Researcher: The target is a bacterial HTH hxlR-type domain-containing protein: MVNEAADDSEICCPSRLVLDRIGDKWSVLIVLNLGDGPKRFSELRGVLHHVTPKVLTYTLRGMERDGLLTRTVFAEVPPRVEYELTPLGHSLRPVMEPITTWAEEHVDEVLSLRKAHDTRSADEFAG

The starting design is a 64-residue minibinder: QSWKELANRLQRIFAKIKRYIRKNDGIGGGDDDDDDDDDEDSAEADALVNSFWKYLVLMALHNQ

This is the structural model for those sequences.
Amino acid sequence: MVNEAADDSEICCPSRLVLDRIGDKWSVLIVLNLGDGPKRFSELRGVLHHVTPKVLTYTLRGMERDGLLTRTVFAEVPPRVEYELTPLGHSLRPVMEPITTWAEEHVDEVLSLRKAHDTRSADEFAG
Amino acid sequence: QSWKELANRLQRIFAKIKRYIRKNDGIGGGDDDDDDDDDEDSAEADALVNSFWKYLVLMALHNQ
């Protein structure tokens, strides 16, 4: 069977779901900013600097589909929508702490090594 | 400790990556760059930041 070569890999295991979310900037920031309780769309935009409504809507829909948050519609005029982490969504927060710590400790080194590599590649091209 | 602090720490990492990308990949490089083009620069810069962040996550998981 040829499904070993599922090139897009979008239908894969639950571990891929977690990696796609912790590897997505907006998804991670949403998880962390919902840690203190539910927020409205406008409140999320206020804390997620420079996110567009289209990107925020798309990201929230994906997270809802993945079971990381729920959306509740309150019957107001106009209707108010709030987003809240599920227990699964809350479980990602402790996963993010050691990753964030590692990144804080190493981001300058990684950026420096990347710059050195890119300089070496440019020299070989120019040479 | 608080989730707000963790979010702020992460936002600082993203800002550092964005600054590096703008200085070293030529996106918005030079003296004539300003923030008036935030929508276009933000979308492209966000994609590059997101790609680099995923790389950091993979390195963190691989090196644990």
């Amino acid at each position: 069977m040829v499904n070993e070569a599922a090139d897009d890999s979008e239908i894969c295991c639950p571990s891929r779901l977690v990696l796609d979310r912790i590897g997505d900037k907006w998804s991670v920031l949403i998880v962390l900013n919902l840690g203190d309780g539910p927020k409205r769309f406008s409140e999320l935009r206020g804390v997620l600097h420079h996110v567009t409504p289209k990107v925020l809507t798309y990201t929230l829909r994906g997270m809802e589909r993945d079971g990381l948050l729920t959306r509740t519609v309150f019957a107001e005029v106009p209707p108010r929508v709030e987003y809240e982490l599920t227990p699964l969504g809350h479980s990602l927060r402790p996963v993010m702490e050691p990753i964030t710590t590692w990144a804080e400790e190493h981001v300058d080194e990684v950026l420096s090594l990347r710059k050195a590599h890119d300089t070496r590649s440019a020299d070989e091209f120019a040479g | 400790q608080s989730w707000k602090e963790l979010a702020n720490r992460l936002q600082r990492i993203f800002a550092k990556i964005k600054r590096y990308i703008r200085k070293n990949d030529g996106i918005g490089g030079g003296d004539d760059d300003d923030d008036d083009d935030d929508d276009e620069d933000s979308a492209e810069a966000d994609a590059l930041v997101n790609s680099f962040w995923k790389y950091l996550v993979l390195m963190a998981l691989h090196n644990q």

How does it sit?

Modeller: Two binder helices, joined by an acidic loop, lie against a mostly helical surface. On the first, Leu6, Leu10 and Phe14 cover target Leu32, Val28 and Leu29, while Arg9 and Lys16 pair with acidic side chains. On the second, Trp53, Val57 and Ala60 gather around target Ile99. Every structure and binding outcome here is computed rather than measured.

Researcher: What is the impact of p.Arg9Asn, p.Arg12Lys and p.Phe52Gln?

Modeller: Predicted binding is about unchanged. Asn9 trades salt bridges with target Glu97 and Glu104 for a hydrogen bond to Glu104. Gln52 leaves target Val110 but hydrogen-bonds to Arg114, and binder position 12 stays out of contact. The new polar bonds may offset the losses.

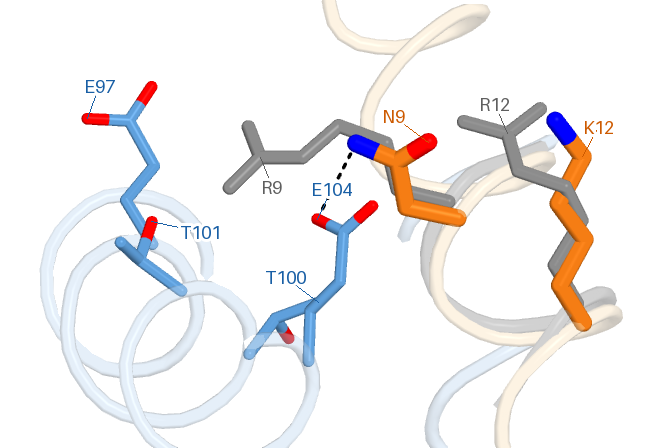
Changes p.Arg9Asn and p.Arg12Lys with target Glu97 and Glu104; close-ups show old side chains gray, new ones orange and target residues blue. In every panel, a dashed line is a polar contact in that particular model; the description keeps to bonds found in a majority of the models.

Researcher: Should I expect p.Ala7Val and p.Arg9His to boost binding?

Modeller: No, expect no change. Val7 meets target Leu32 as alanine does. His9 loses the salt bridges but stays against target Thr100 and Glu104, again suggesting that those charge pairs are dispensable.

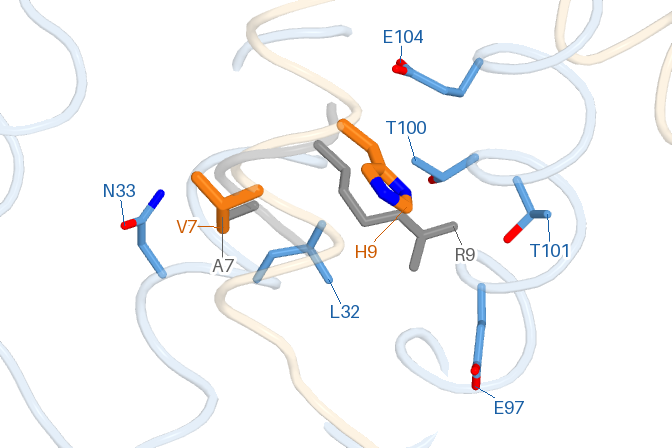
Changes p.Arg9His and p.Ala7Val with target Leu32, Thr100 and Glu104.

Researcher: How does a variant with p.Ile13Phe, p.Val57Asn and p.Ala60Ile compare with the current lead?

Modeller: It falls short in the predictions. Phe13 gives up target Thr100 and Glu104 and reaches Val107. Polar Asn57 only grazes target Ile22 and Ile99, while Ile60 brings more bulk against Ile99 and Trp102. Any of these could disturb the fit.

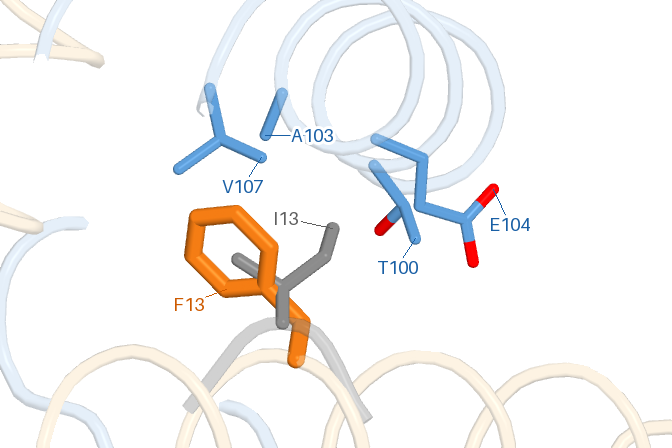
Change p.Ile13Phe with target Thr100, Ala103, Glu104 and Val107.

Researcher: Do p.Val57Ile and p.Met59Pro hurt binding?

Modeller: Yes, modelled binding suffers. Ile57 keeps valine's partners, whereas Pro59 retains target Trp102 but loses Val110. Proline lacks a backbone hydrogen-bond donor and tends to distort helices, making it the likelier cause.

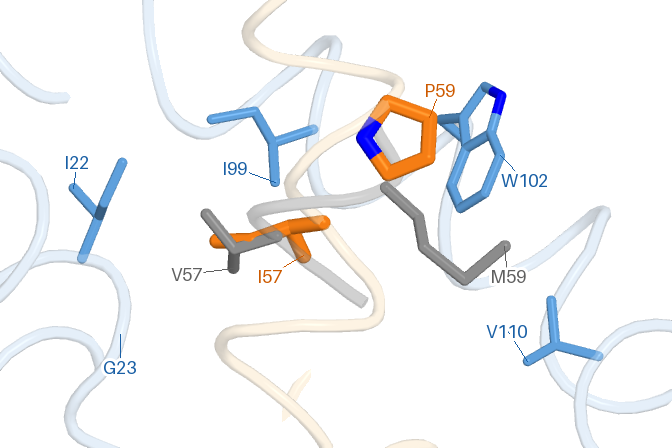
Changes p.Val57Ile and p.Met59Pro with target Ile22, Ile99, Trp102 and Val110.

Researcher: Would p.Ser42Thr and p.Lys54Glu improve, impair or maintain binding?

Modeller: They are predicted to maintain it. Thr42, in the binder's loop, brushes target His50. Glu54 replaces a salt bridge to target Asp20 with a like-charge encounter, so that pairing seems to matter little.

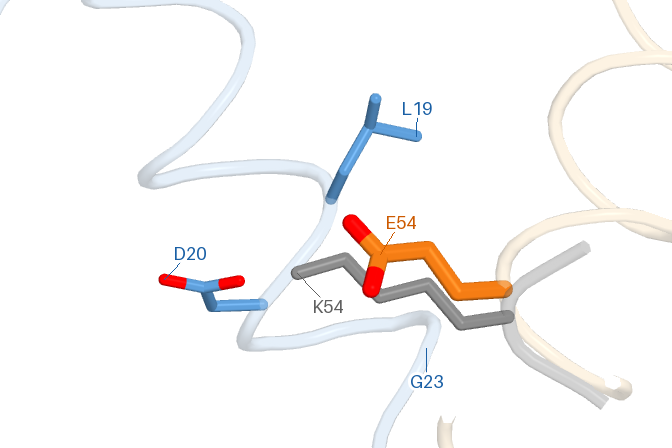
Change p.Lys54Glu with target Asp20 and Gly23.

Researcher: What effect do p.Gln11Lys and p.Val57Ala have?

Modeller: Computed binding strength is essentially unaffected. Like glutamine, Lys11 lies against target Leu29 and donates a hydrogen bond to the Val47 backbone. Ala57 hardly reaches target Ile22 and Ile99, so full contact there appears optional.

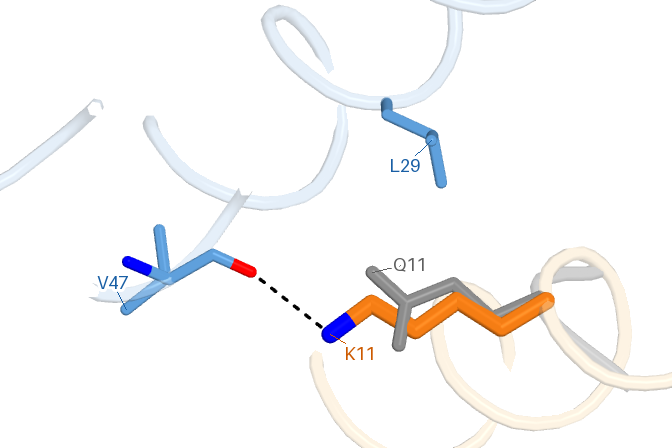
Change p.Gln11Lys with target Leu29 and Val47.

Researcher: Is a boost likely from p.Arg12His, p.Ala60Gln and p.Leu61Val?

Modeller: No, expect a decline. His12 makes no lasting contact. Gln60 puts a larger, polar group against target Ile99 and Trp102, and the shorter Val61 loses Ile99. Either change could compromise this hydrophobic patch.

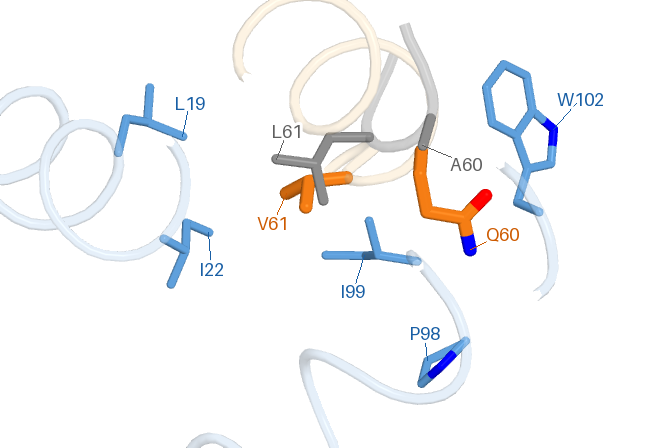
Changes p.Ala60Gln and p.Leu61Val with target Ile99 and Trp102.

Researcher: How do p.Trp3Ser and p.Lys18Arg measure up against the current lead?

Modeller: The variant outperforms it in the predictions and becomes the current lead. Near the start of the first helix, tryptophan's contacts with target Gly35 and Arg93 give way to Ser3 against Leu32. Arg18 moves near the like-charged target Lys25, and binder Asp46 gains a hydrogen bond to target Trp26. Shedding bulk may help the helix settle, but neither change is isolated.

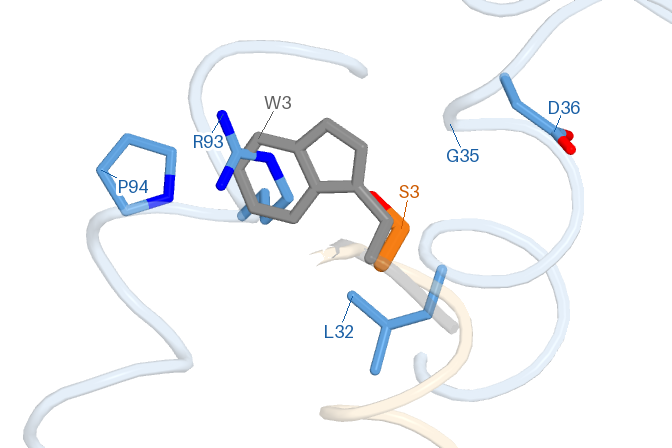
Change p.Trp3Ser with target Leu32, Gly35 and Arg93.

Researcher: Does binding suffer with p.Leu10Ala, p.Phe14Leu and p.Asp46Gln?

Modeller: No, they are essentially neutral in the model. Ala10 loosens contact with target Leu32 and Thr100, and Leu14 keeps Lys25 and Leu29. Gln46 forfeits the salt bridge to target Lys25 and the hydrogen bond to Trp26. Binder Trp53 picks up target Lys25 and Val28, perhaps compensating.

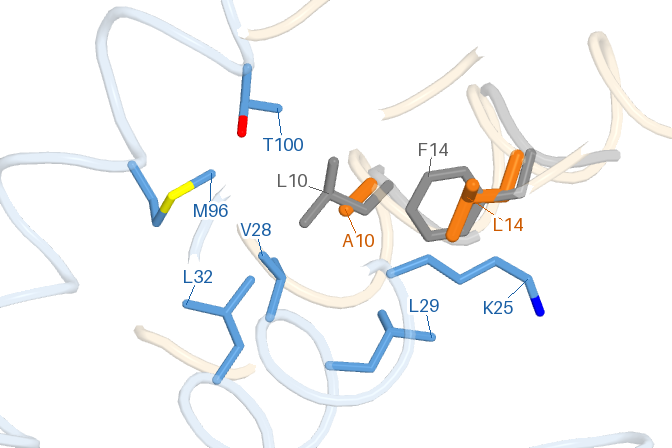
Changes p.Leu10Ala and p.Phe14Leu with target Lys25, Val28, Leu29 and Leu32.

Researcher: What is your estimate for p.Leu10Ala, p.Ile13Val and p.Ser42Phe?

Modeller: Predicted binding holds. Val13 keeps target Ala103 and Glu104 and adds Val107, while Phe42 rests on His50. With the small Ala10, binder Trp53 again reaches target Val28, plausibly covering surface that leucine vacates.

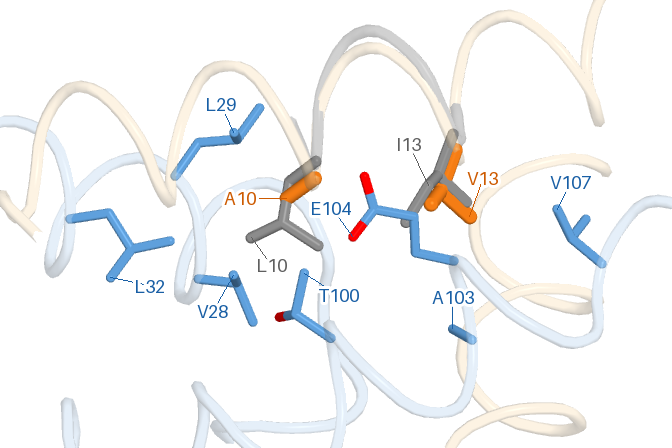
Changes p.Ile13Val and p.Leu10Ala with target Val28, Ala103, Glu104 and Val107.

Researcher: What impact do p.Tyr20Met, p.Val49Lys and p.Val57Tyr have?

Modeller: Predicted binding strength drops sharply. Met20 loses target Lys115. Lys49 brings positive charge near target Lys25, whose salt bridge with binder Asp46 disappears. Tyr57 sets a large ring against target Ile22, Gly23 and Ile99. Crowding and repulsion are both plausible, and this round cannot separate them.

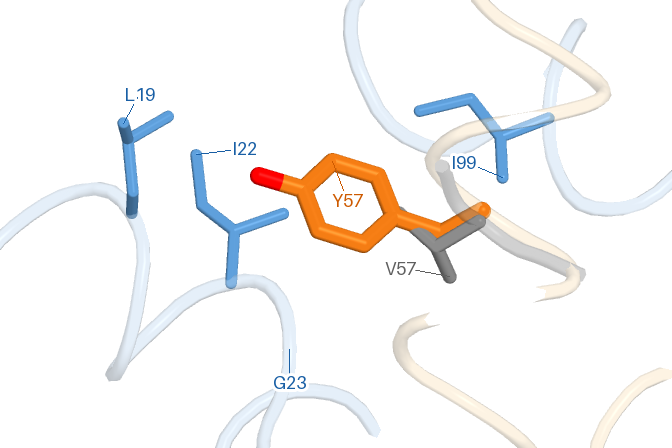
Change p.Val57Tyr with target Ile22, Gly23 and Ile99.

Researcher: Should p.Lys23Glu, p.Phe52Tyr and p.Leu56Phe strengthen binding?

Modeller: No, expect much the same. Glu23 stays off the interface. Tyr52 keeps target Leu111 and Arg114 but drops Val110, while Phe56 extends from Val110 to Trp102 and Val107. There seems to be room for a ring there, without a net reward.

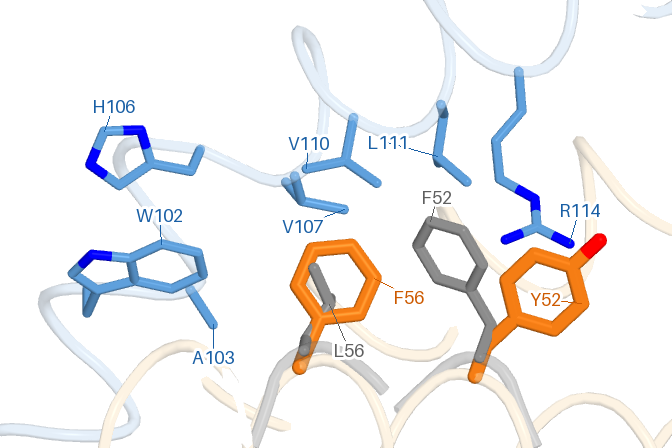
Changes p.Leu56Phe and p.Phe52Tyr with target Trp102, Val110, Leu111 and Arg114.

Researcher: Where do p.Phe14Trp, p.Lys16Glu and p.Asn63Thr leave affinity relative to the current lead?

Modeller: The predictions match closely. The broader Trp14 adds target Val28, and Thr63 hydrogen-bonds to Trp102. Glu16 turns a salt bridge with target Asp108 into a like-charge approach, so either the effects cancel or each is small.

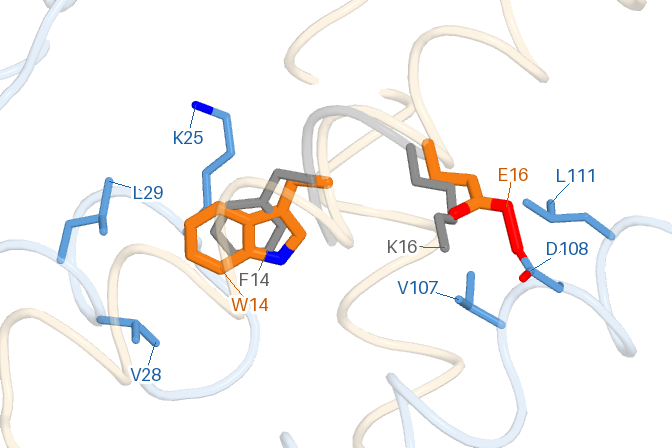
Changes p.Phe14Trp and p.Lys16Glu with target Val28, Leu29 and Asp108.

Researcher: Are p.Lys54Met and p.Val57Thr harmful to binding?

Modeller: No, they are predicted to be neutral. Met54 exchanges the salt bridge to target Asp20 for contact with Gly23. Thr57, shaped much like valine, keeps target Ile22 and Ile99, suggesting that a compact side chain can be somewhat polar here.

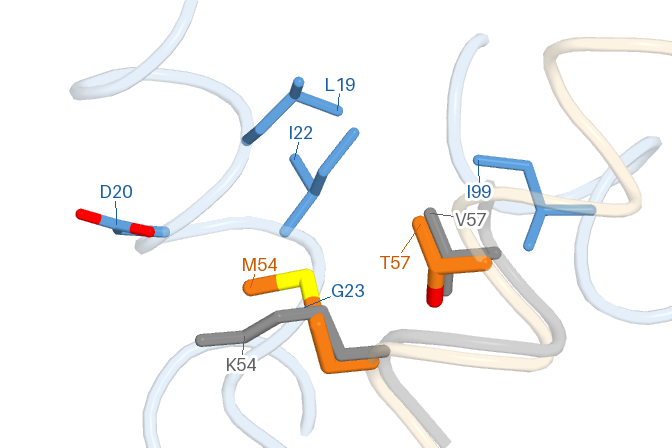
Changes p.Val57Thr and p.Lys54Met with target Asp20, Ile22, Gly23 and Ile99.

Researcher: Do p.Phe14Leu, p.Asp32Thr and p.Phe52Tyr improve, impair or maintain binding?

Modeller: They improve predicted binding, and all three join the current lead. Leu14 keeps target Lys25 and leaves Leu29, which binder Leu10 takes up. Tyr52 holds target Leu111 and Arg114 without Val110, and Thr32 in the binder's loop makes no lasting contact. Binder Arg18 shifts from target Lys25 to His50, possibly easing repulsion. Leu14 and Tyr52 each appear in earlier neutral rounds, so no single change earns the credit.

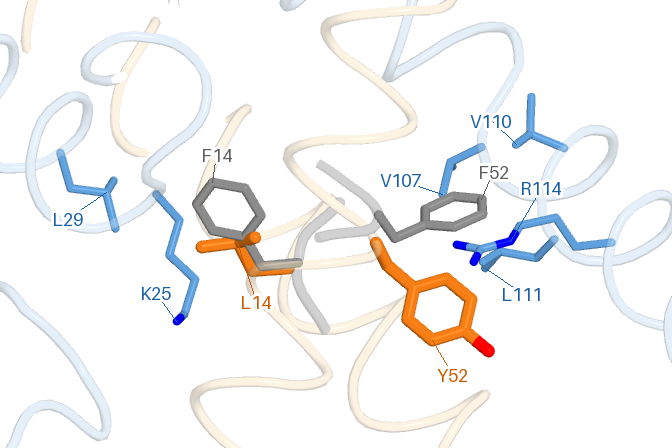
Changes p.Phe52Tyr and p.Phe14Leu with target Lys25, Leu29, Leu111 and Arg114.

Researcher: How do p.Gln1Pro and p.Ile13Val affect binding strength?

Modeller: It is about unchanged in the model. Pro1 preserves a hydrogen bond to target Arg93, which uses the binder's backbone, and adds contact with Glu97. Val13 keeps isoleucine's partners.

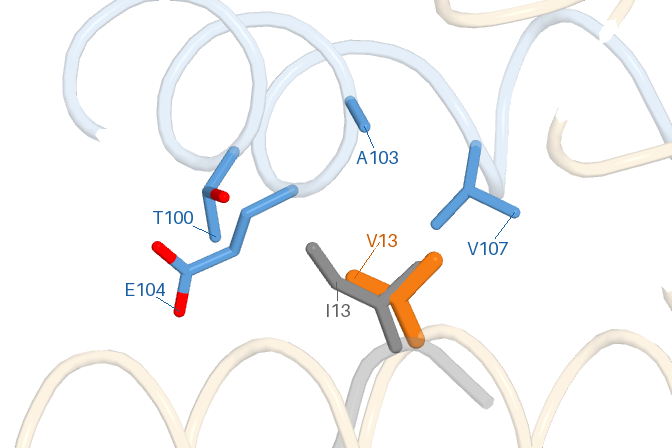
Change p.Ile13Val with target Ala103, Glu104 and Val107.

Researcher: Can I expect a boost from p.Ile13Val with p.Leu58Met?

Modeller: No, no real change is predicted. Val13 still meets target Ala103, Glu104 and Val107, so isoleucine's extra carbon seems unnecessary. Neither side chain at binder position 58 engages the target steadily.

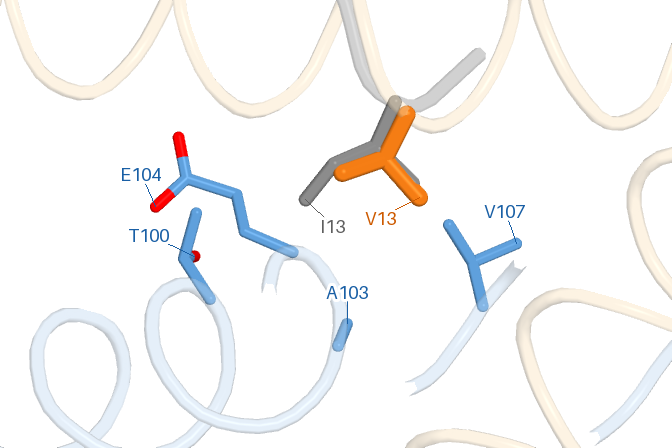
Change p.Ile13Val beside target Thr100, Ala103, Glu104 and Val107.

Researcher: How does p.Leu58Met with p.His62Phe compare?

Modeller: It closely matches the current lead in predicted affinity. Both binder positions are off the interface before and after, which probably explains it.

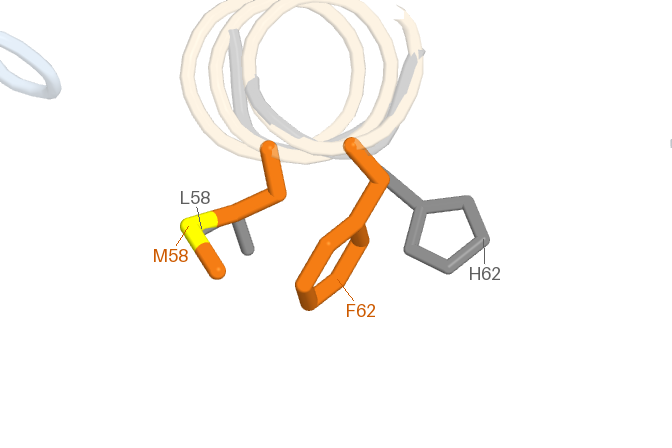
Changes p.Leu58Met and p.His62Phe, with no target residue near enough to draw.

Researcher: Do p.Ile17Val and p.Tyr52His weaken binding?

Modeller: No, the prediction is essentially neutral. Val17, like isoleucine, only skims target Val107 and Leu111. The smaller His52 loosens contact with target Leu111 and Arg114, apparently at little cost.

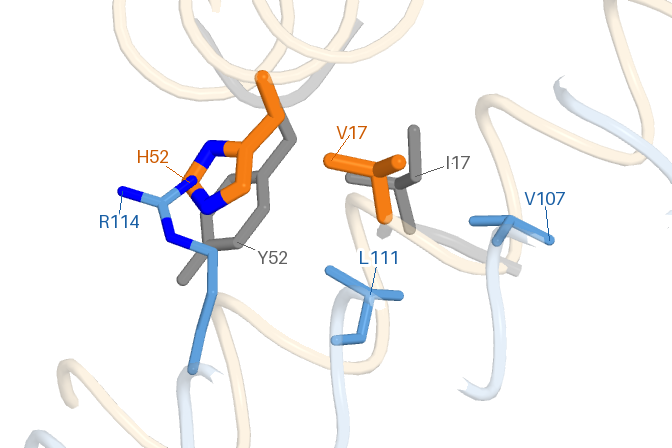
Changes p.Tyr52His and p.Ile17Val with target Val107, Leu111 and Arg114.

Researcher: Which design is best overall?

Modeller: The one carrying p.Trp3Ser, p.Phe14Leu, p.Lys18Arg, p.Asp32Thr and p.Phe52Tyr. It is predicted to bind better than the start, with a confidently modelled interface.

Its sequence is: QSSKELANRLQRILAKIRRYIRKNDGIGGGDTDDDDDDDEDSAEADALVNSYWKYLVLMALHNQ

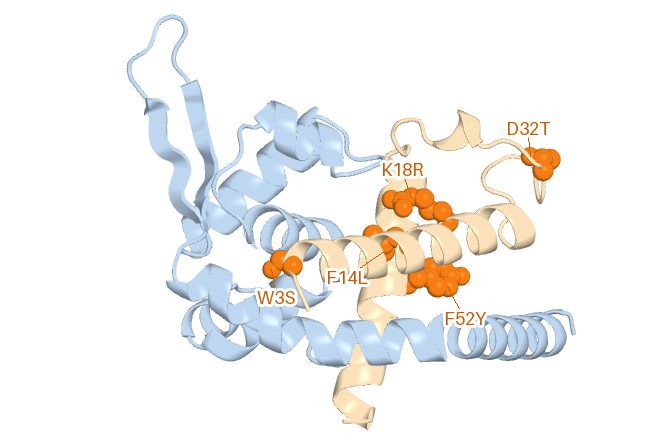
The whole final complex, with the target pale blue, the binder pale orange and side chains that differ from the start as orange spheres.

Researcher: What does this target want from a binder?

Modeller: The predictions favor hydrophobic coverage from both helices. Binder Leu6 and Leu10 cover target Val28, Leu29 and Leu32, although Ala10 is tolerated, and isoleucine or valine at binder position 13 suits target Ala103 and Val107. Binder Trp53, never varied, lies along target residues 22 to 25. Around target Ile99 and Trp102, the favored binder side chains are compact ones at 57, alanine at 60 and leucine at 61. Binder Ser3, Leu14, Arg18, Thr32 and Tyr52 are favored in combination.

The salt bridges from binder positions 9, 16 and 54 look negotiable. The predictions argue against proline within the second helix, bulk at binder positions 57 and 60, and lysine at 49 beside target Lys25. Each of those comes with other changes, so the cautions remain inferences.